Q: How does a small helical binder grip a site where exposed aromatic rings lie among glycines, polar side chains and charges of both signs? The target is a pentapeptide repeat-containing protein from an Actinomycetota bacterium, and the binder has 78 residues.

Target: MRLLKRTALAGLVFCALAGCGGASTSSTQDTIAPDAQCEAVADASCQGADLEGANFSGKDLSGIDFRRAHLVGANFSKANLTQANFYGADVSGANFADAILVRATFDGAKLTGADVQNTRITGASFKKADLVGAQFGGAFATDANFSGATGNDELTGAFLCKTTKPNGEVAGGSC

Starting binder: MSKELKEFLREAIYRFLEENGTEEFLREDPEQDEFLKKLFKKLKKEMAREYPELSEKEQDDAASEALWEVRQELRAAQ

Co-folded model of the target and the binder:
């Protein structure tokens, strides 16, 4: 039951059947607990969570499931997001600077205006992602896959090594 | 990667940077790509000699990890 420390609350009411779980409402509610009750820790399931603007800087979120989450403007700077799943998520304007994104997936995600600078995105997948305005300067994109992504054809400033570019070409040669 | 391989690669990187400077290594524009490719190739050559059991993918992953980590350390020191 918990949903929401998230910044938000309990309560009694979003439960299904009797489901309201234990009652001590200590929520500091803020409010609404986002609909997802998600404690953002490694391997957590935060699919569909409403986490706009959340601050995850420096956290270990390896393996976290953020599929289809609402993460506009969230701060992931210096986070460990190894194998995190952002499939279909909205991470517009999010800050990933200096994060570890090894084998993370952003397939179909919206990264409009996101800061992906100086990241380690080895083996990460951005297939069909929206990369308009996203910045990859200093990113290490060994084996990363951007095929079908839009809005950022050259990945300016990233280190490319066996990187599949949006147009399907492999850049960086054999390194 | 093993602690020994990581230390080996870090020392190789710092030797290369001592001879070639750190300015190019820390750039974030397309011109650094040639510098990083040269260093990456050198690391893979040294790994092939000293760690012949590593596959090409293991070499790529190790070199990429070590380069990124050293770069982050140097950026933090500025």

A: It has to cover the rings without stranding polar groups. All structures and binding outcomes here are predictions and may be mistaken. Residues numbered 78 and up in this discussion are the target's, and lower ones are the binder's. Each candidate is compared with the parent, the best design so far.

Q: What do E28V in a loop, K41R in helix 3 and Q72F in helix 4 do together?

A: This candidate scores above the start and becomes the parent. Val28 trades a hydrogen bond to target Asn118 for contact with Gly137. Phe72 lies against Asp98 where glutamine made a hydrogen bond, and Arg41 only grazes Cys175, which lysine rested on. No single mutation can be credited.

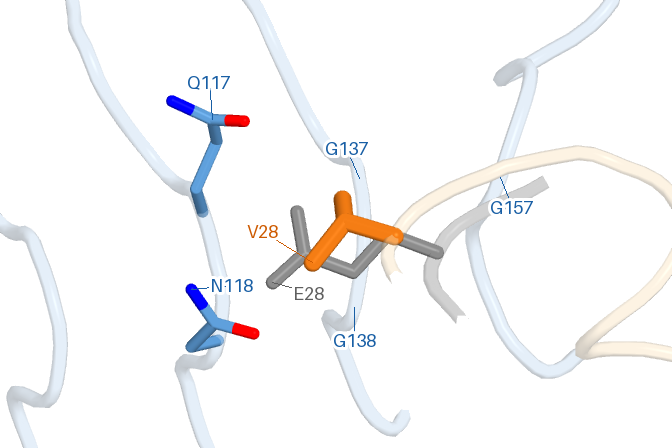
E28V near target Asn118 and Gly137, with the old side chain gray, the new one orange and target residues blue. Throughout, dashed lines are the polar contacts of just the one model drawn; the text counts only contacts that most of the models share.

Q: And K37W in helix 3, with S64I and E65Y in helix 4?

A: They score far below the parent. Trp37 extends from target Phe159 to Gly172 and Cys175, and Ile64 reaches Phe140 and Phe159. But Ser64's hydrogen bond to Thr142 and Glu65's salt bridge to Arg120 disappear. The added nonpolar contact may not repay those polar losses.

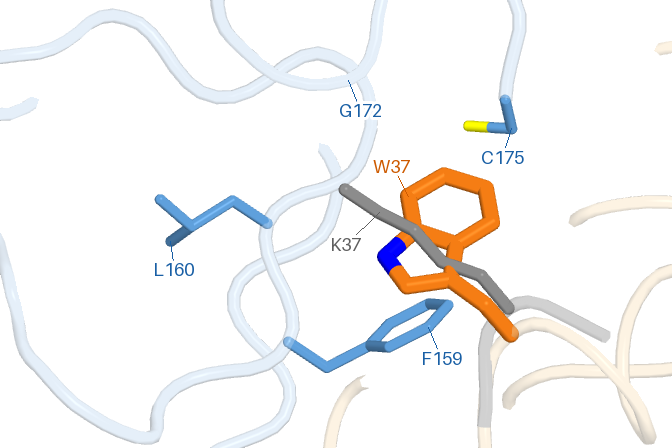
K37W beside target Phe159, Gly172 and Cys175.

Q: What about D33L and K37Y, both in helix 3?

A: The pair scores above the parent and is carried forward. Asp33 hardly met the target, whereas Leu33 settles on Gly157 and Phe159. Tyr37 keeps lysine's contact with Phe159, adds Leu160 and Cys175, and hydrogen bonds to the Leu160 backbone. Uncharged side chains plausibly suit this greasy patch better.

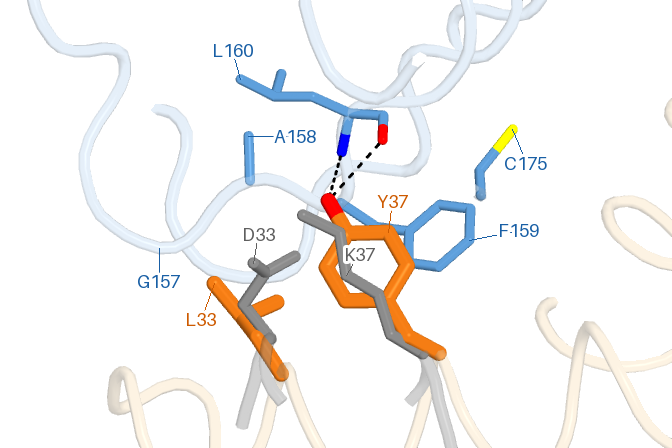
K37Y and D33L around target Gly157, Phe159, Leu160 and Cys175.

Q: What happens with F72Q, restoring the original glutamine?

A: It scores about level, so Phe72 stays. A hydrogen bond to target Asp98 replaces the ring's contacts with Lys78 and Asp98. Either arrangement seems acceptable, which suggests that the earlier gain owes little to this ring.

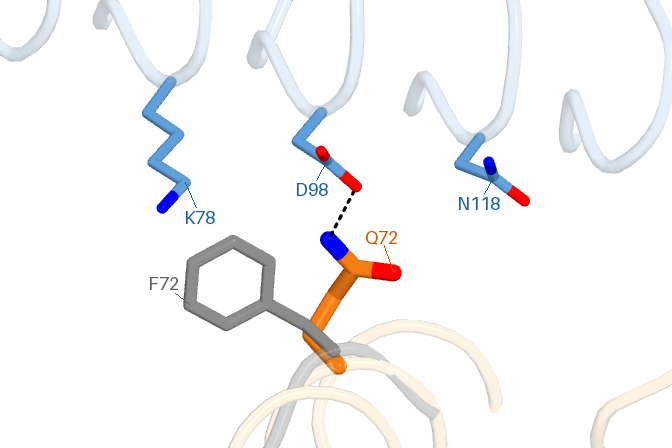
F72Q near target Lys78 and Asp98.

Q: How does W68Q, in helix 4, fare?

A: Far below the parent. Trp68 spans target Asp98, Ile100, Thr119, Arg120 and Phe140 and hydrogen bonds to the Asn118 backbone. Glutamine still meets Phe140 and bonds to Arg120 and Thr122, but apparently cannot replace the broad indole surface. Some helix 3 contacts vanish too.

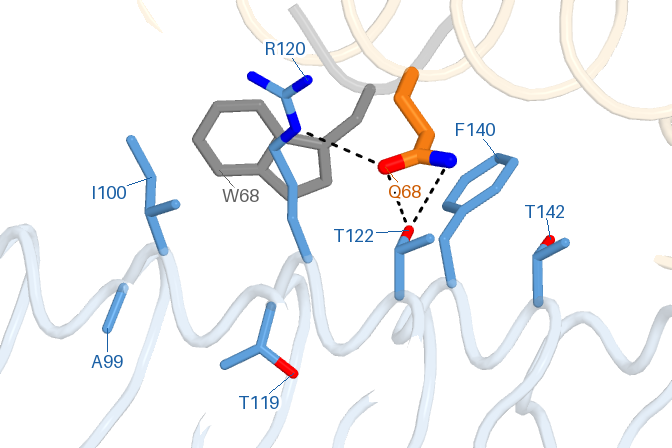
W68Q among target Ile100, Arg120, Thr122 and Phe140.

Q: What does Y37V do?

A: The candidate scores below the parent. Valine touches target Phe159 and Ser174 but gives up Leu160, Cys175 and the backbone hydrogen bond. Tyrosine's reach and hydroxyl probably matter beyond simple hydrophobicity.

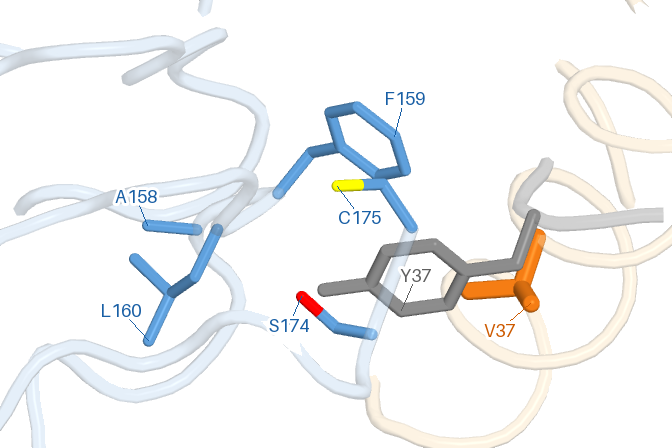
Y37V near target Phe159, Leu160, Ser174 and Cys175.

Q: And S64F alone?

A: It scores below the parent. The ring contacts target Phe140, Thr142, Phe159 and Cys161, but the hydrogen bond to Thr142 goes. Binder Tyr37 also loses Leu160 and Phe40 loses Cys161, so the bulk may displace its neighbors.

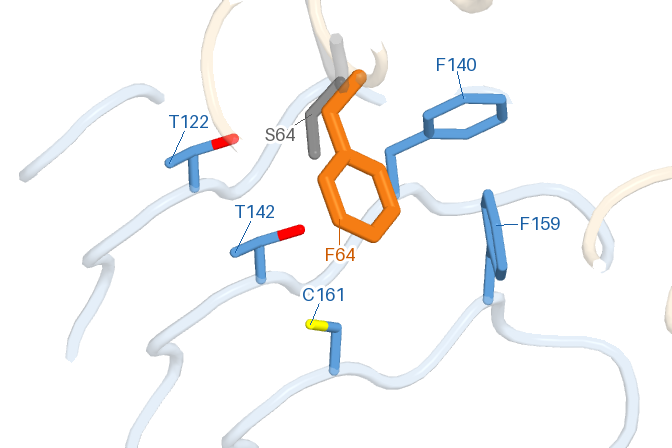
S64F among target Phe140, Thr142, Phe159 and Cys161.

Q: What comes of E65R, W68M and R71K, all in helix 4?

A: Together they score far below the parent. Arg65 puts a positive charge beside target Arg120, where there was a salt bridge. Met68 loses Asp98, Ile100 and the backbone bond to Asn118. Lys71 still bonds to Asn118 but leaves Phe140. Any of these could contribute.

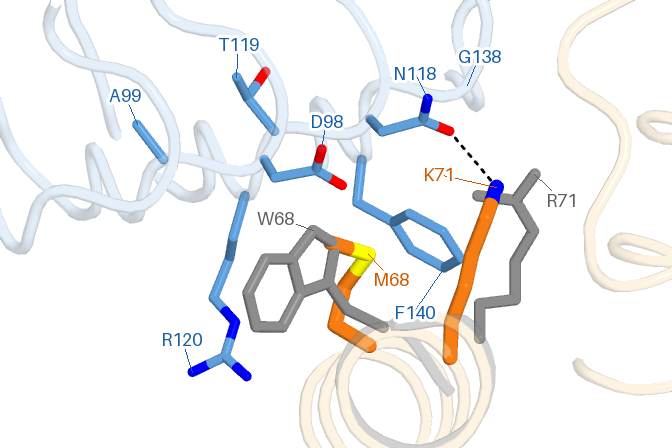
W68M and R71K near target Asn118, Arg120 and Phe140.

Q: How about L36K in helix 3 with D60G in helix 4?

A: That combination scores below the parent. Lys36 still lies on target Phe140 and Phe159, but brings a charge to rings that leucine covered. Gly60 drops the salt bridge to Lys162, and binder Glu56 loses its own. Glycine may also loosen the helix.

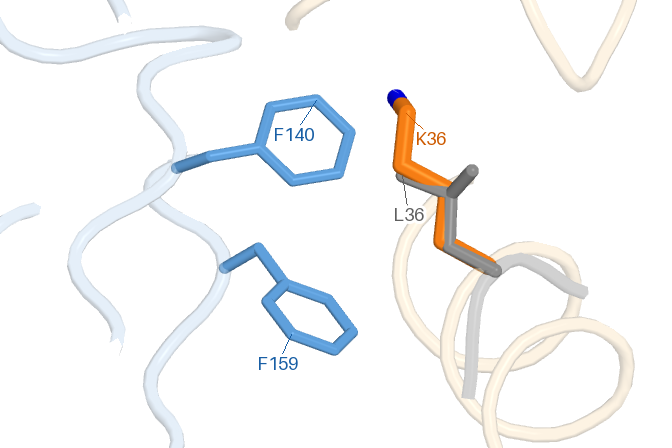
L36K against target Phe140 and Phe159.

Q: What does V28N do in the loop?

A: It scores above the parent and takes its place. Valine simply rested on target Gly137 and Gly138. Asn28 keeps Gly137, hydrogen bonds to Gln117 and pairs backbone to backbone with Gly138, while binder Pro30 gains Thr156 and Gly157. Glycines leave their backbone accessible, which may favor a short polar partner.

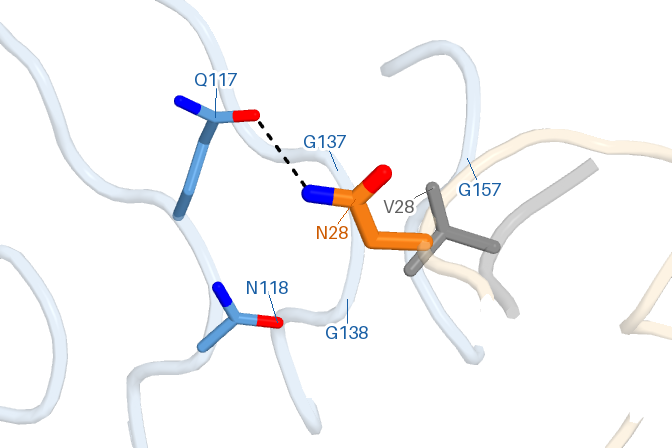
V28N beside target Gln117, Gly137 and Gly138.

Q: And N28T with Y37L?

A: The result scores below the new parent. Thr28 sits on the target glycines without either hydrogen bond. Leu37 touches Phe159 and Cys175 but loses Leu160 and the bond to its backbone. Both keep packing while shedding polar links, the likely cost.

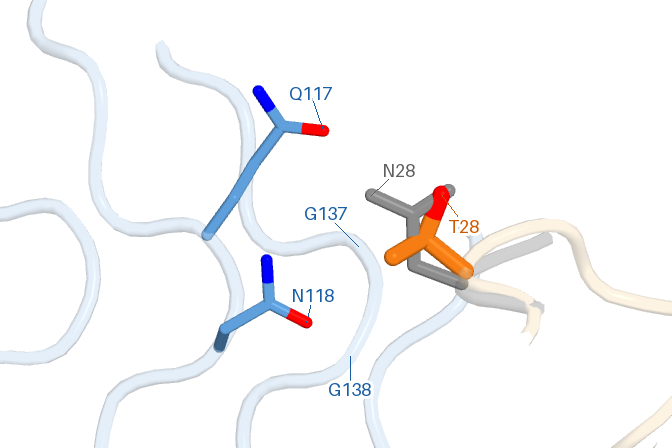
N28T near target Gln117, Gly137 and Gly138.

Q: What about F40Y in helix 3, plus F72D?

A: This one scores far below the parent. Tyr40 keeps phenylalanine's contacts with target Phe159, Cys161 and Cys175, though it adds a hydroxyl to nonpolar surroundings. Asp72 sets a negative charge beside Asp98, and binder Asn28 loses its backbone pairing. Repulsion is plausible, but the mutations are not separated.

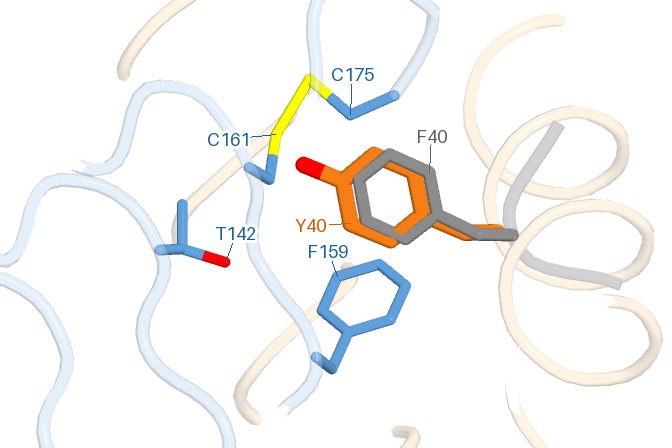
F40Y among target Phe159, Cys161 and Cys175.

Q: How do R41M, E65S and L67F turn out?

A: They score far below the parent, and no reliable bound arrangement emerges. In the parent, Arg41 skims target Cys175, Glu65 pairs with Arg120, and Leu67 in helix 4 rests on Phe140. Serine cannot keep that salt bridge, but without trustworthy new contacts the cause stays open.

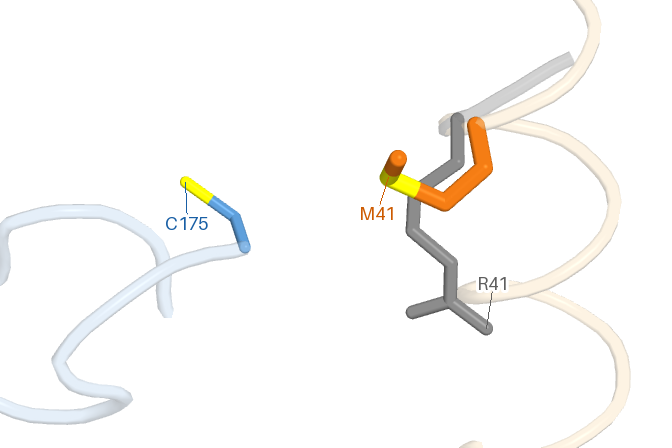
R41M near target Cys175, with the variant overlaid on the parent's pose.

Q: What happens with N28E, P30A and F72Q?

A: The candidate scores below the parent. Glu28 bonds to target Asn118, abandoning Gln117 and the glycines. Ala30, in helix 3, only brushes Gly157, where proline covered it and Thr156. Gln72 bonds to Asp98 again. Since F72Q alone made little difference earlier, the other two are likelier causes.

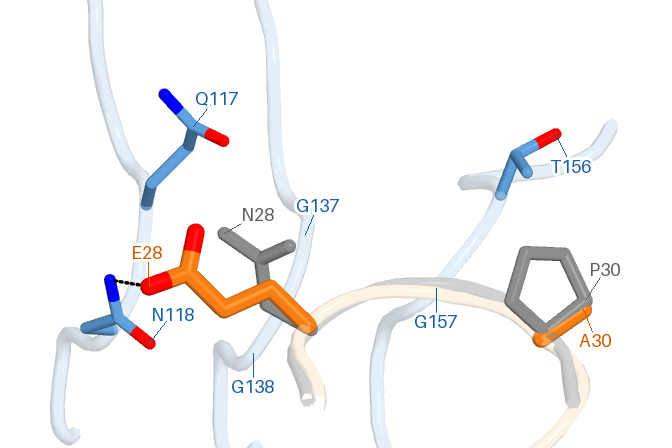
N28E and P30A near target Gln117, Asn118, Thr156 and Gly157.

Q: And D61E with R71V, in helix 4?

A: They score below the parent. Glu61 remains near target Asp143's like charge, but gains a salt bridge to Arg103 and contact with Thr122. Val71 loses the bond to Asn118 and nearly all contact with Phe140, and binder Asn28 loses its partners. Those losses seem to outweigh the new bridge.

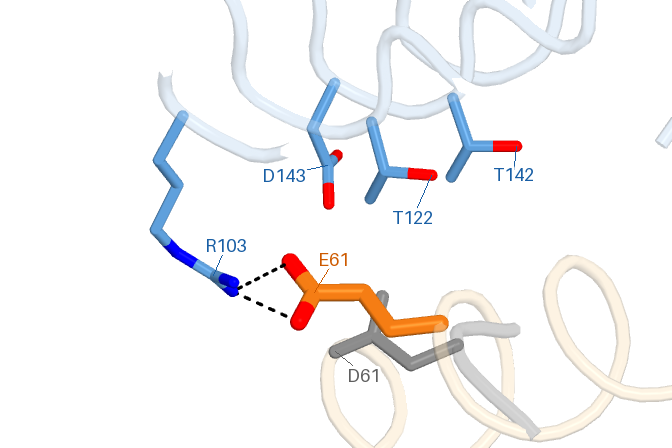
D61E near target Arg103, Thr122 and Asp143.

Q: What does Q32G do in helix 3?

A: It scores about the same, and the parent is kept. Gln32 scarcely reaches target Gly138, and glycine makes no lasting contact. Binder Asn28's hydrogen bonds also disappear without an evident penalty, so those bonds may not fully explain asparagine's advantage.

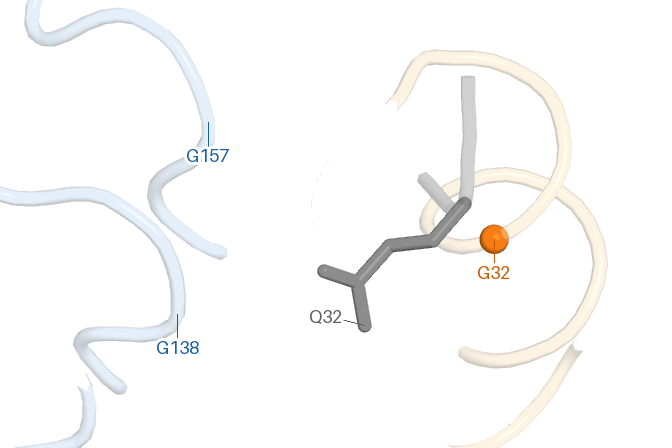
Q32G near target Gly138 and Gly157.

Q: Which design comes out best overall?

A: The parent established by V28N, which scores far above the start and has a confidently predicted interface. Its net mutations are E28N, D33L, K37Y, K41R and Q72F.

Final binder: MSKELKEFLREAIYRFLEENGTEEFLRNDPEQLEFLYKLFRKLKKEMAREYPELSEKEQDDAASEALWEVRFELRAAQ

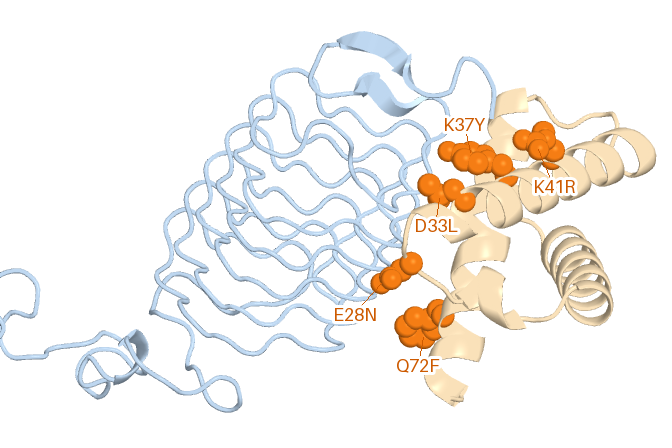
The final complex, with the target pale blue, the binder pale orange and side chains that differ from the start as orange spheres.

Q: So what does this target want from a binder?

A: The predictions favor nonpolar cover over target Phe140 and Phe159, edged with matching polar groups. The clearest binder preferences come from single mutations: broad Trp68 between Ile100, Arg120 and Phe140; Tyr37 reaching the Leu160 backbone; small, polar Ser64 at Thr142; and Asn28 beside the glycines.

Combined mutations give weaker support for nonpolar Pro30, Leu33, Leu36, Phe40 and Leu67, for acidic Asp60 and Glu65 facing target Lys162 and Arg120, and for long Arg71 spanning Asn118 and Phe140. Position 72 accepts phenylalanine or glutamine, and 32 tolerates glycine.

The predictions argue against shrinking 37 or 68, adding bulk at 64 and, less certainly, placing like charges beside target Arg120 or Asp98.